A tryptophan, the only one in this PqqD family protein from Knoellia, marks a site built mostly of strands, with aliphatic side chains flanked by charged ones.

Target sequence: MKVQRRQDQVVDWLSRDGETIVLARRSIVRLSDVGAAVFALTERPVDIEDLARGLEAEFGPPGSGSALAATTDAVTELVRHGVVRRSE

Starting minibinder: MSRAERIRALAREIAELAERRGAEDFYLRETPDGWELALNPDGPPERFSEESAERDFEILFEILERAEER

The two are predicted to dock like this:
Amino acid sequence: MKVQRRQDQVVDWLSRDGETIVLARRSIVRLSDVGAAVFALTERPVDIEDLARGLEAEFGPPGSGSALAATTDAVTELVRHGVVRRSE
Amino acid sequence: MSRAERIRALAREIAELAERRGAEDFYLRETPDGWELALNPDGPPERFSEESAERDFEILFEILERAEER
Repeated sequence: MKVQRRQDQVVDWLSRDGETIVLARRSIVRLSDVGAAVFALTERPVDIEDLARGLEAEFGPPGSGSALAATTDAVTELVRHGVVRRSE
Repeated sequence: MSRAERIRALAREIAELAERRGAEDFYLRETPDGWELALNPDGPPERFSEESAERDFEILFEILERAEER
């Protein structure tokens, strides 16, 4: 499974003072630090397992559960907002 | 001007810019814990704490202003 930023939906974004806000065509999303990392890492399609390794490297392992499960939850949140999509 | 008043003023500017972009379903509401904002009422609203709202709304205003200029 791959994850990619919805380039067709993202209009602009700005990071300032530890905050990242994304303007999509019909939504405004404030990203957490993990969400911002997902956003940055998914400019091109990335395997979800590779994404999980990248997030674990940046933030350390999650407090509970697996890194893949935590990454899947973060991706699900961004998919719900229309910022990223899953593919095959 | 108080922080709350500055935030409300920014919120009005944001609403005007969003409306010009065709965000007919724009929603911005003050809550006990801060603010809620949505461009799409069918999606989840974004939440902003009172502590971060002024900075976040300044960022959002800048994004919307840049998008209008294009």

Structures and binding outcomes here are all computed, so experiments might tell a different story.

The binder's second helix lies across target Trp13, Leu14, Ile21 and Leu23, while its third strand makes a backbone hydrogen bond to target Arg30. Each design edits the baseline, the best binder so far. Residues are the binder's unless marked as the target's.

## Design 1: positions 64 and 67

p.Leu64Phe + p.Ala67Val is likely an improvement, and becomes the baseline. On the second helix, Phe64 keeps target Leu23 and also reaches target Ile28. Val67 rests against target Val11 and Asp12, where alanine hardly reached the surface. Both plausibly fill spare room, though their contributions cannot be separated.

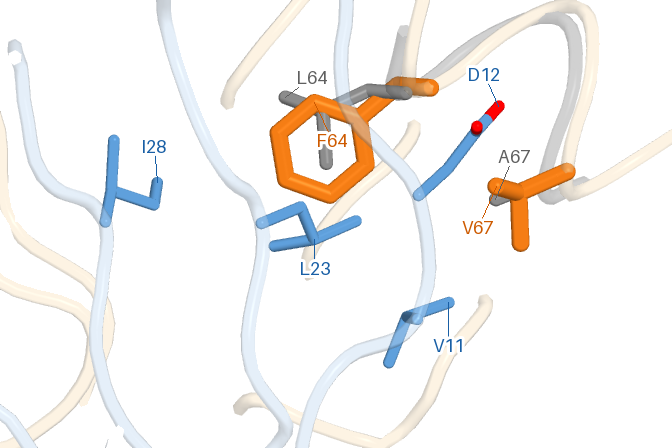
p.Leu64Phe + p.Ala67Val, with old side chains gray, new ones orange, and target Val11, Asp12, Leu23 and Ile28 blue. Dashes in these pictures mark polar contacts in a single prediction; the text goes by what most predictions agree on, which may be fewer bonds.

## Design 2: positions 40, 63 and 64

Taken as a set, p.Asn40Asp + p.Ile63Val + p.Phe64Leu appears to strongly disfavor predicted binding, and is dropped. No reliable pose emerges. In the baseline, loop residue Asn40 hydrogen-bonds to the backbone of target Arg26, and Ile63 touches target Trp13, Leu14, Ile21 and Leu23. Shrinking 63 and 64 together may hollow out the interface.

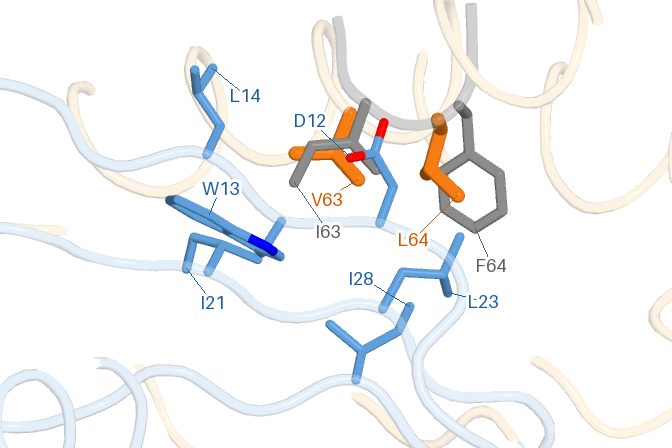
p.Ile63Val + p.Phe64Leu beside target Trp13, Leu14, Ile21, Leu23 and Ile28.

## Design 3: positions 21, 56 and 60

Introducing p.Arg21Tyr + p.Asp56Pro + p.Leu60Gln sharply decreases predicted affinity and leaves the docking uncertain, so the baseline stands. Arg21 only grazes the target, but Asp56 forms a salt bridge with target Arg30, and Leu60 contacts target Ile28. Proline forfeits that charge and may distort the second helix, while glutamine makes a greasy contact polar.

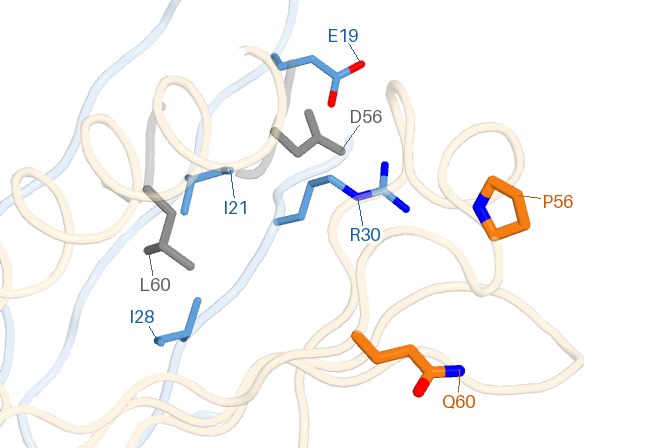
p.Asp56Pro + p.Leu60Gln laid onto the baseline pose, with target Glu19, Ile21, Ile28 and Arg30.

## Design 4: positions 21, 44 and 48

If we introduce p.Arg21Lys + p.Pro44Phe + p.Phe48Tyr, we expect much looser binding, so none is kept. Phe48, on the third strand, lies against target Arg30, where an added hydroxyl may fit poorly. Losing Pro44 could also loosen its loop. Without a dependable pose, the cause stays open.

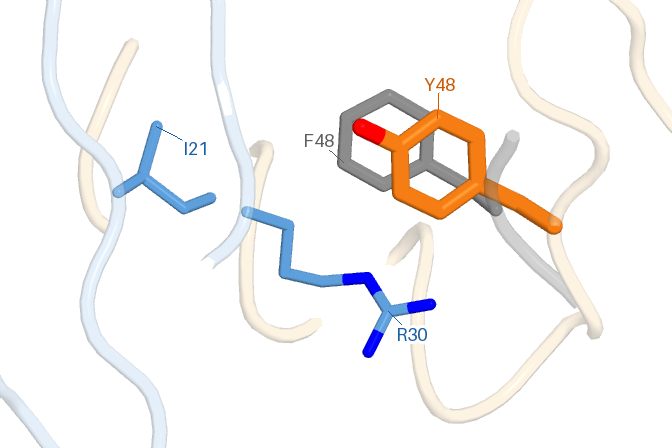
p.Phe48Tyr superimposed on the baseline pose, near target Ile21 and Arg30.

## Design 5: positions 64 and 67 again

If you make p.Phe64His + p.Val67Asn, predicted binding goes far down, and the baseline holds. The variant cannot be placed with confidence. Polar side chains are probably poor partners for target Val11, Leu23 and Ile28, which Phe64 and Val67 cover between them.

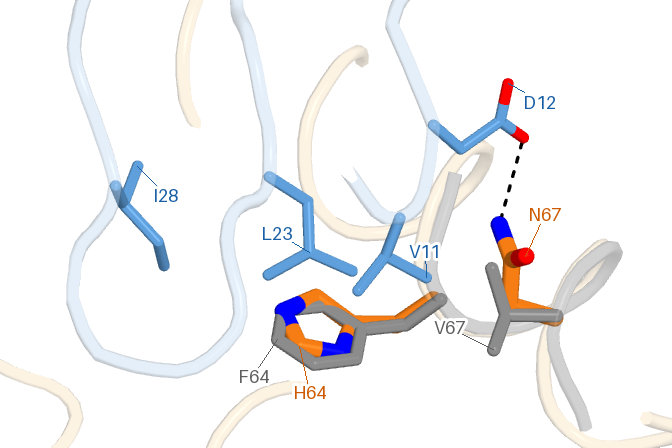
p.Phe64His + p.Val67Asn with target Val11, Asp12, Leu23 and Ile28.

## Design 6: positions 23, 39 and 52

p.Ala23Phe + p.Leu39Val + p.Ser52Glu is likely an improvement, and all three carry forward. Two previously idle positions engage: loop residue Phe23 meets target Leu23, and Glu52 on the second helix pairs with target Arg30. Val39 retains leucine's contacts with target Arg26, Ser27 and Ile28. The gains seem to outweigh Phe64 leaving target Ile28 and Val67 leaving target Asp12.

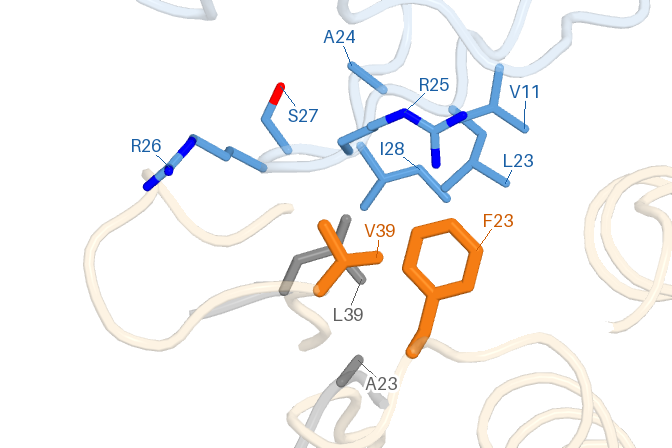
p.Ala23Phe + p.Leu39Val with target Val11 and the stretch from Leu23 to Ile28.

## Design 7: positions 37 and 63

Taken together, p.Leu37Phe + p.Ile63Trp appears to heavily disfavor modelled binding, and is discarded without yielding a trustworthy pose. Leu37, on the second strand, already touches target Ile28, and Ile63 sits among the target's hydrophobic side chains. Larger aromatics may simply not fit.

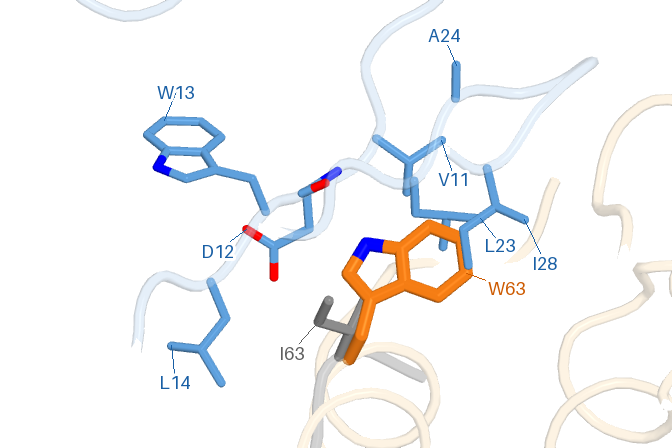
p.Ile63Trp laid onto the baseline pose, among target Val11, Trp13, Leu14 and Leu23.

## Design 8: position 37

Introducing p.Leu37Val increases predicted affinity, giving a new baseline. Valine still touches target Ile28, while Leu60 loses a contact with target Ile21, so the contacts do not explain the gain. Valine's preference for strands may contribute.

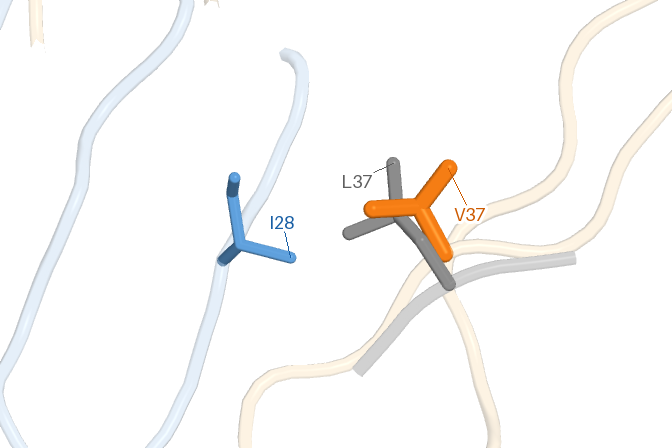
p.Leu37Val next to target Ile28.

## Design 9: positions 59 and 63

If we introduce p.Ile59Glu + p.Ile63Trp, the prediction is far looser binding with no settled pose, and we keep the baseline. Ile59, on the second helix, lies against target Leu14, Arg16 and Ile21. Glutamate might pair with that arginine, but would bring charge onto hydrophobic surface. Tryptophan may again crowd position 63.

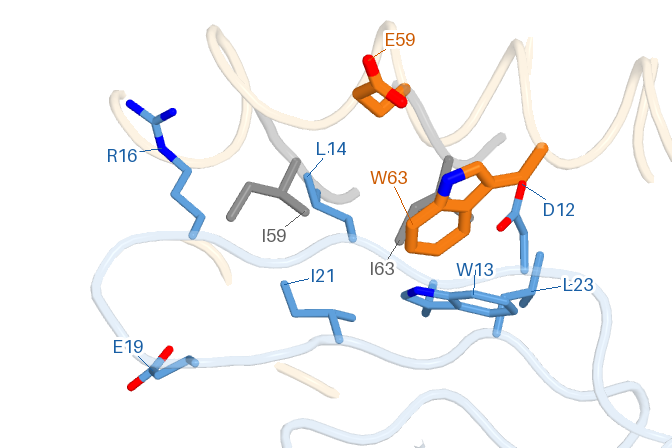
p.Ile59Glu + p.Ile63Trp with target Trp13, Leu14, Arg16, Ile21 and Leu23.

## Design 10: positions 59 and 62

If you make p.Ile59Leu + p.Glu62Gln, computed binding goes down, so neither stays. Leu59 trades target Leu14 for target Ser15. Gln62 gives up the salt bridge to target Arg16 and only brushes target Leu14. Arg66 picks up that leucine but loses its hydrogen bond to the backbone of target Trp13. Lost polar contacts and shifted packing could both matter.

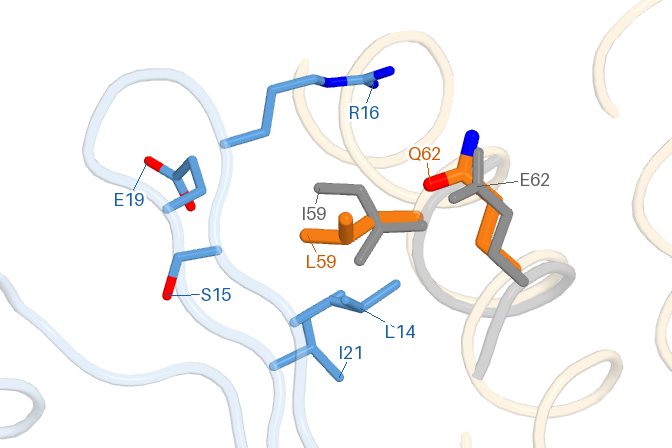
p.Ile59Leu + p.Glu62Gln with target Leu14, Ser15, Arg16 and Ile21.

## Design 11: position 60

p.Leu60Ile is likely an improvement, and joins the baseline. Leucine touched only target Ile28, whereas isoleucine spans target Ile21 and Ile28. Asn40 also regains its hydrogen bond to the backbone of target Arg26. With side-chain size unchanged, a better-fitting shape is the plausible reason.

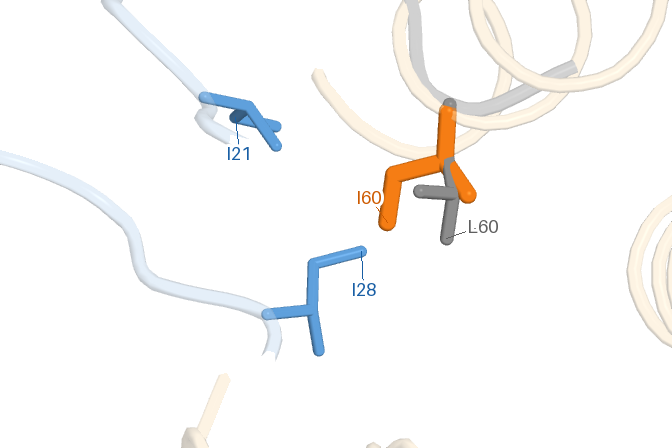
p.Leu60Ile with target Ile21 and Ile28.

## Design 12: positions 23, 39 and 64

Taken as a group, p.Phe23Ala + p.Val39Ile + p.Phe64Leu appears to strongly disfavor predicted binding, and is set aside. Both phenylalanines lean on target Leu23; Ala23 loses contact and Leu64 scarcely reaches it. Ile39 moves from target Arg26 to that leucine, apparently without compensating for the missing rings.

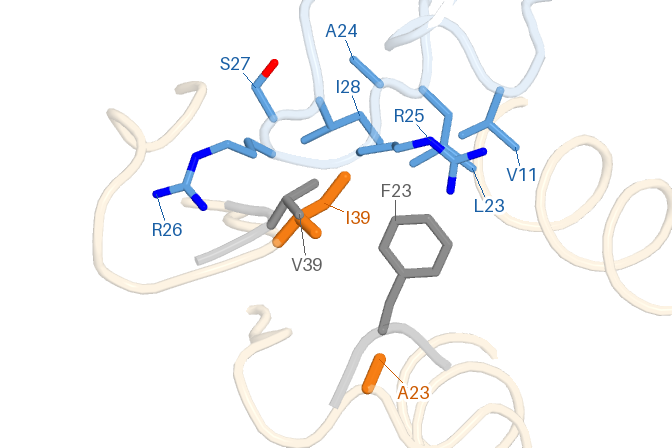
p.Phe23Ala + p.Val39Ile with target Val11, Leu23, Arg26, Ser27 and Ile28.

## Design 13: positions 19, 21 and 45

Introducing p.Glu19Arg + p.Arg21Ala + p.Pro45Ile increases modelled affinity, and the set is retained. These first-helix and loop positions make no lasting target contact before or after. Elsewhere, Phe23 gains target Val11, and Pro44 gains target Ser27 and His81, suggesting an indirect effect on how the loops sit.

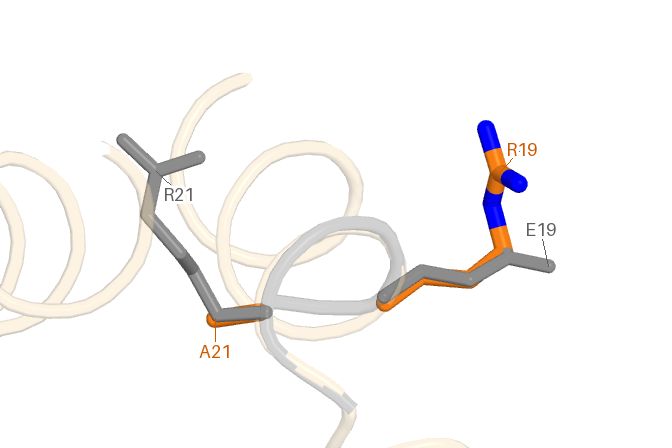
p.Glu19Arg + p.Arg21Ala, with no target residue near enough to draw.

## Design 14: positions 46 and 60

If we introduce p.Glu46Met + p.Ile60Asn, we expect much looser binding, so the baseline stays. No convincing complex forms. Glu46, on the third strand, lies along target Val29 and Arg30 and hydrogen-bonds to the latter's backbone, which methionine would do poorly. Asparagine would put an amide against target Ile21 and Ile28. Either could be responsible.

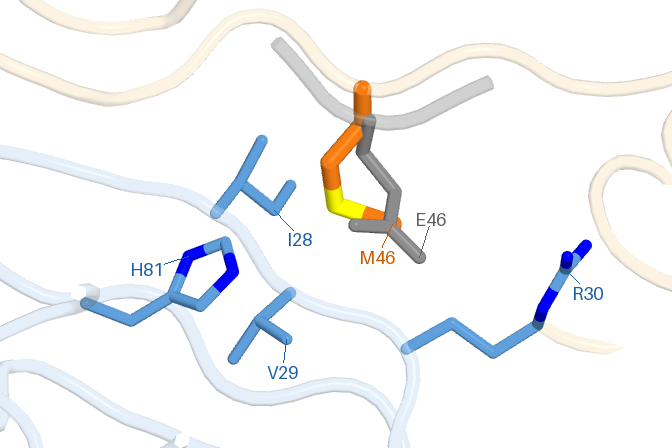
p.Glu46Met overlaid on the baseline pose, with target Ile28, Val29, Arg30 and His81.

## Design 15: position 15

If you make p.Ala15Leu, predicted binding stays roughly put, and the edit is not adopted. Neither side chain engages the target from this first-helix position. Phe23 loses target Val11 and Pro44 loses target His81, so those contacts may count for little.

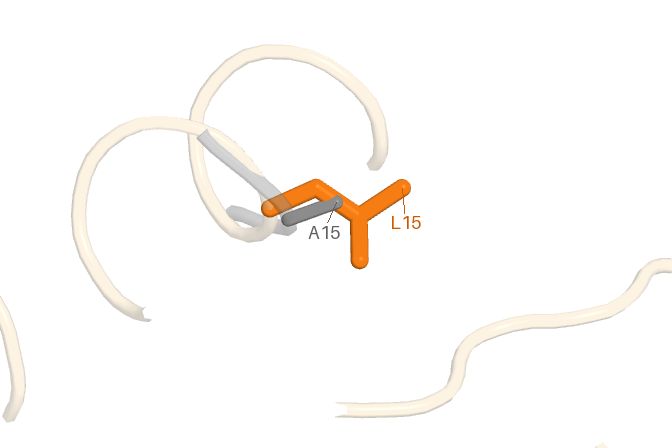
p.Ala15Leu, with no target residue within drawing distance.

## Design 16: position 63

p.Ile63Met is likely a setback, and isoleucine remains. Methionine keeps target Leu14, Ile21 and Leu23 and adds target Asp12 and Val22, but loses target Trp13. A flexible chain may reach farther yet fit less snugly than a compact, branched one.

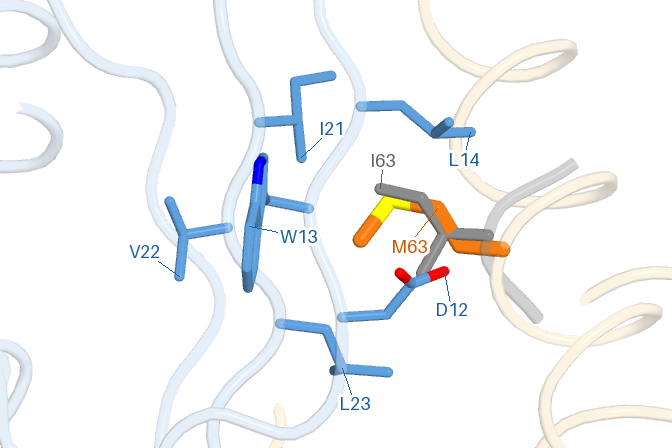
p.Ile63Met with target Asp12, Trp13, Leu14, Ile21, Val22 and Leu23.

## What the target wants

Design 13 is the best overall, predicted to be far better than the start and with a confidently modelled interface.

Final sequence: MSRAERIRALAREIAELARRAGFEDFYLRETPDGWEVAVNPDGPIERFSEEEAERDFEIIFEIFERVEER

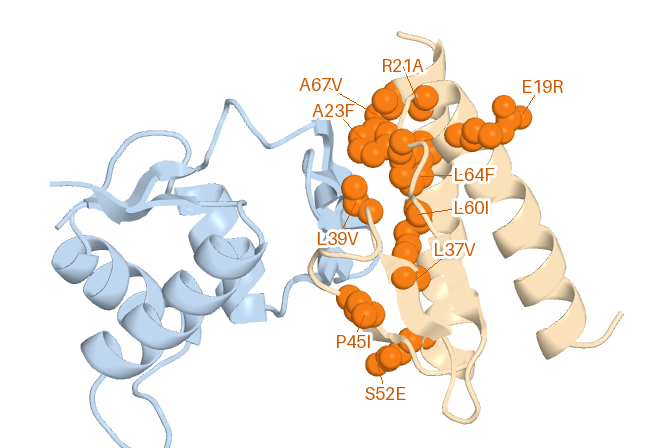
The final complex, with the target pale blue, the binder pale orange and side chains changed from the start as orange spheres.

The predictions favor a closely fitted hydrophobic face on the second helix: isoleucines at 59, 60 and 63 over target Leu14, Ile21, Leu23 and Ile28, and Val67 against target Val11. They favor aromatic rings at 23 and 64 around target Leu23, and compact valines at 37 and 39. Of these preferences, only those at 37, 60 and 63 rest on single edits.

Around that core, the favored designs match charges: Glu52 and Asp56 with target Arg30, Glu62 with target Arg16, and Arg66 with target Asp12. They also keep the third strand hydrogen-bonded to target Arg30 through Glu46 and Arg47.

The predictions argue against methionine at 63 and, on the less direct evidence of combined edits, against tryptophan there, polar residues on the hydrophobic face, proline within the second helix, and removing the aromatic rings or salt bridges.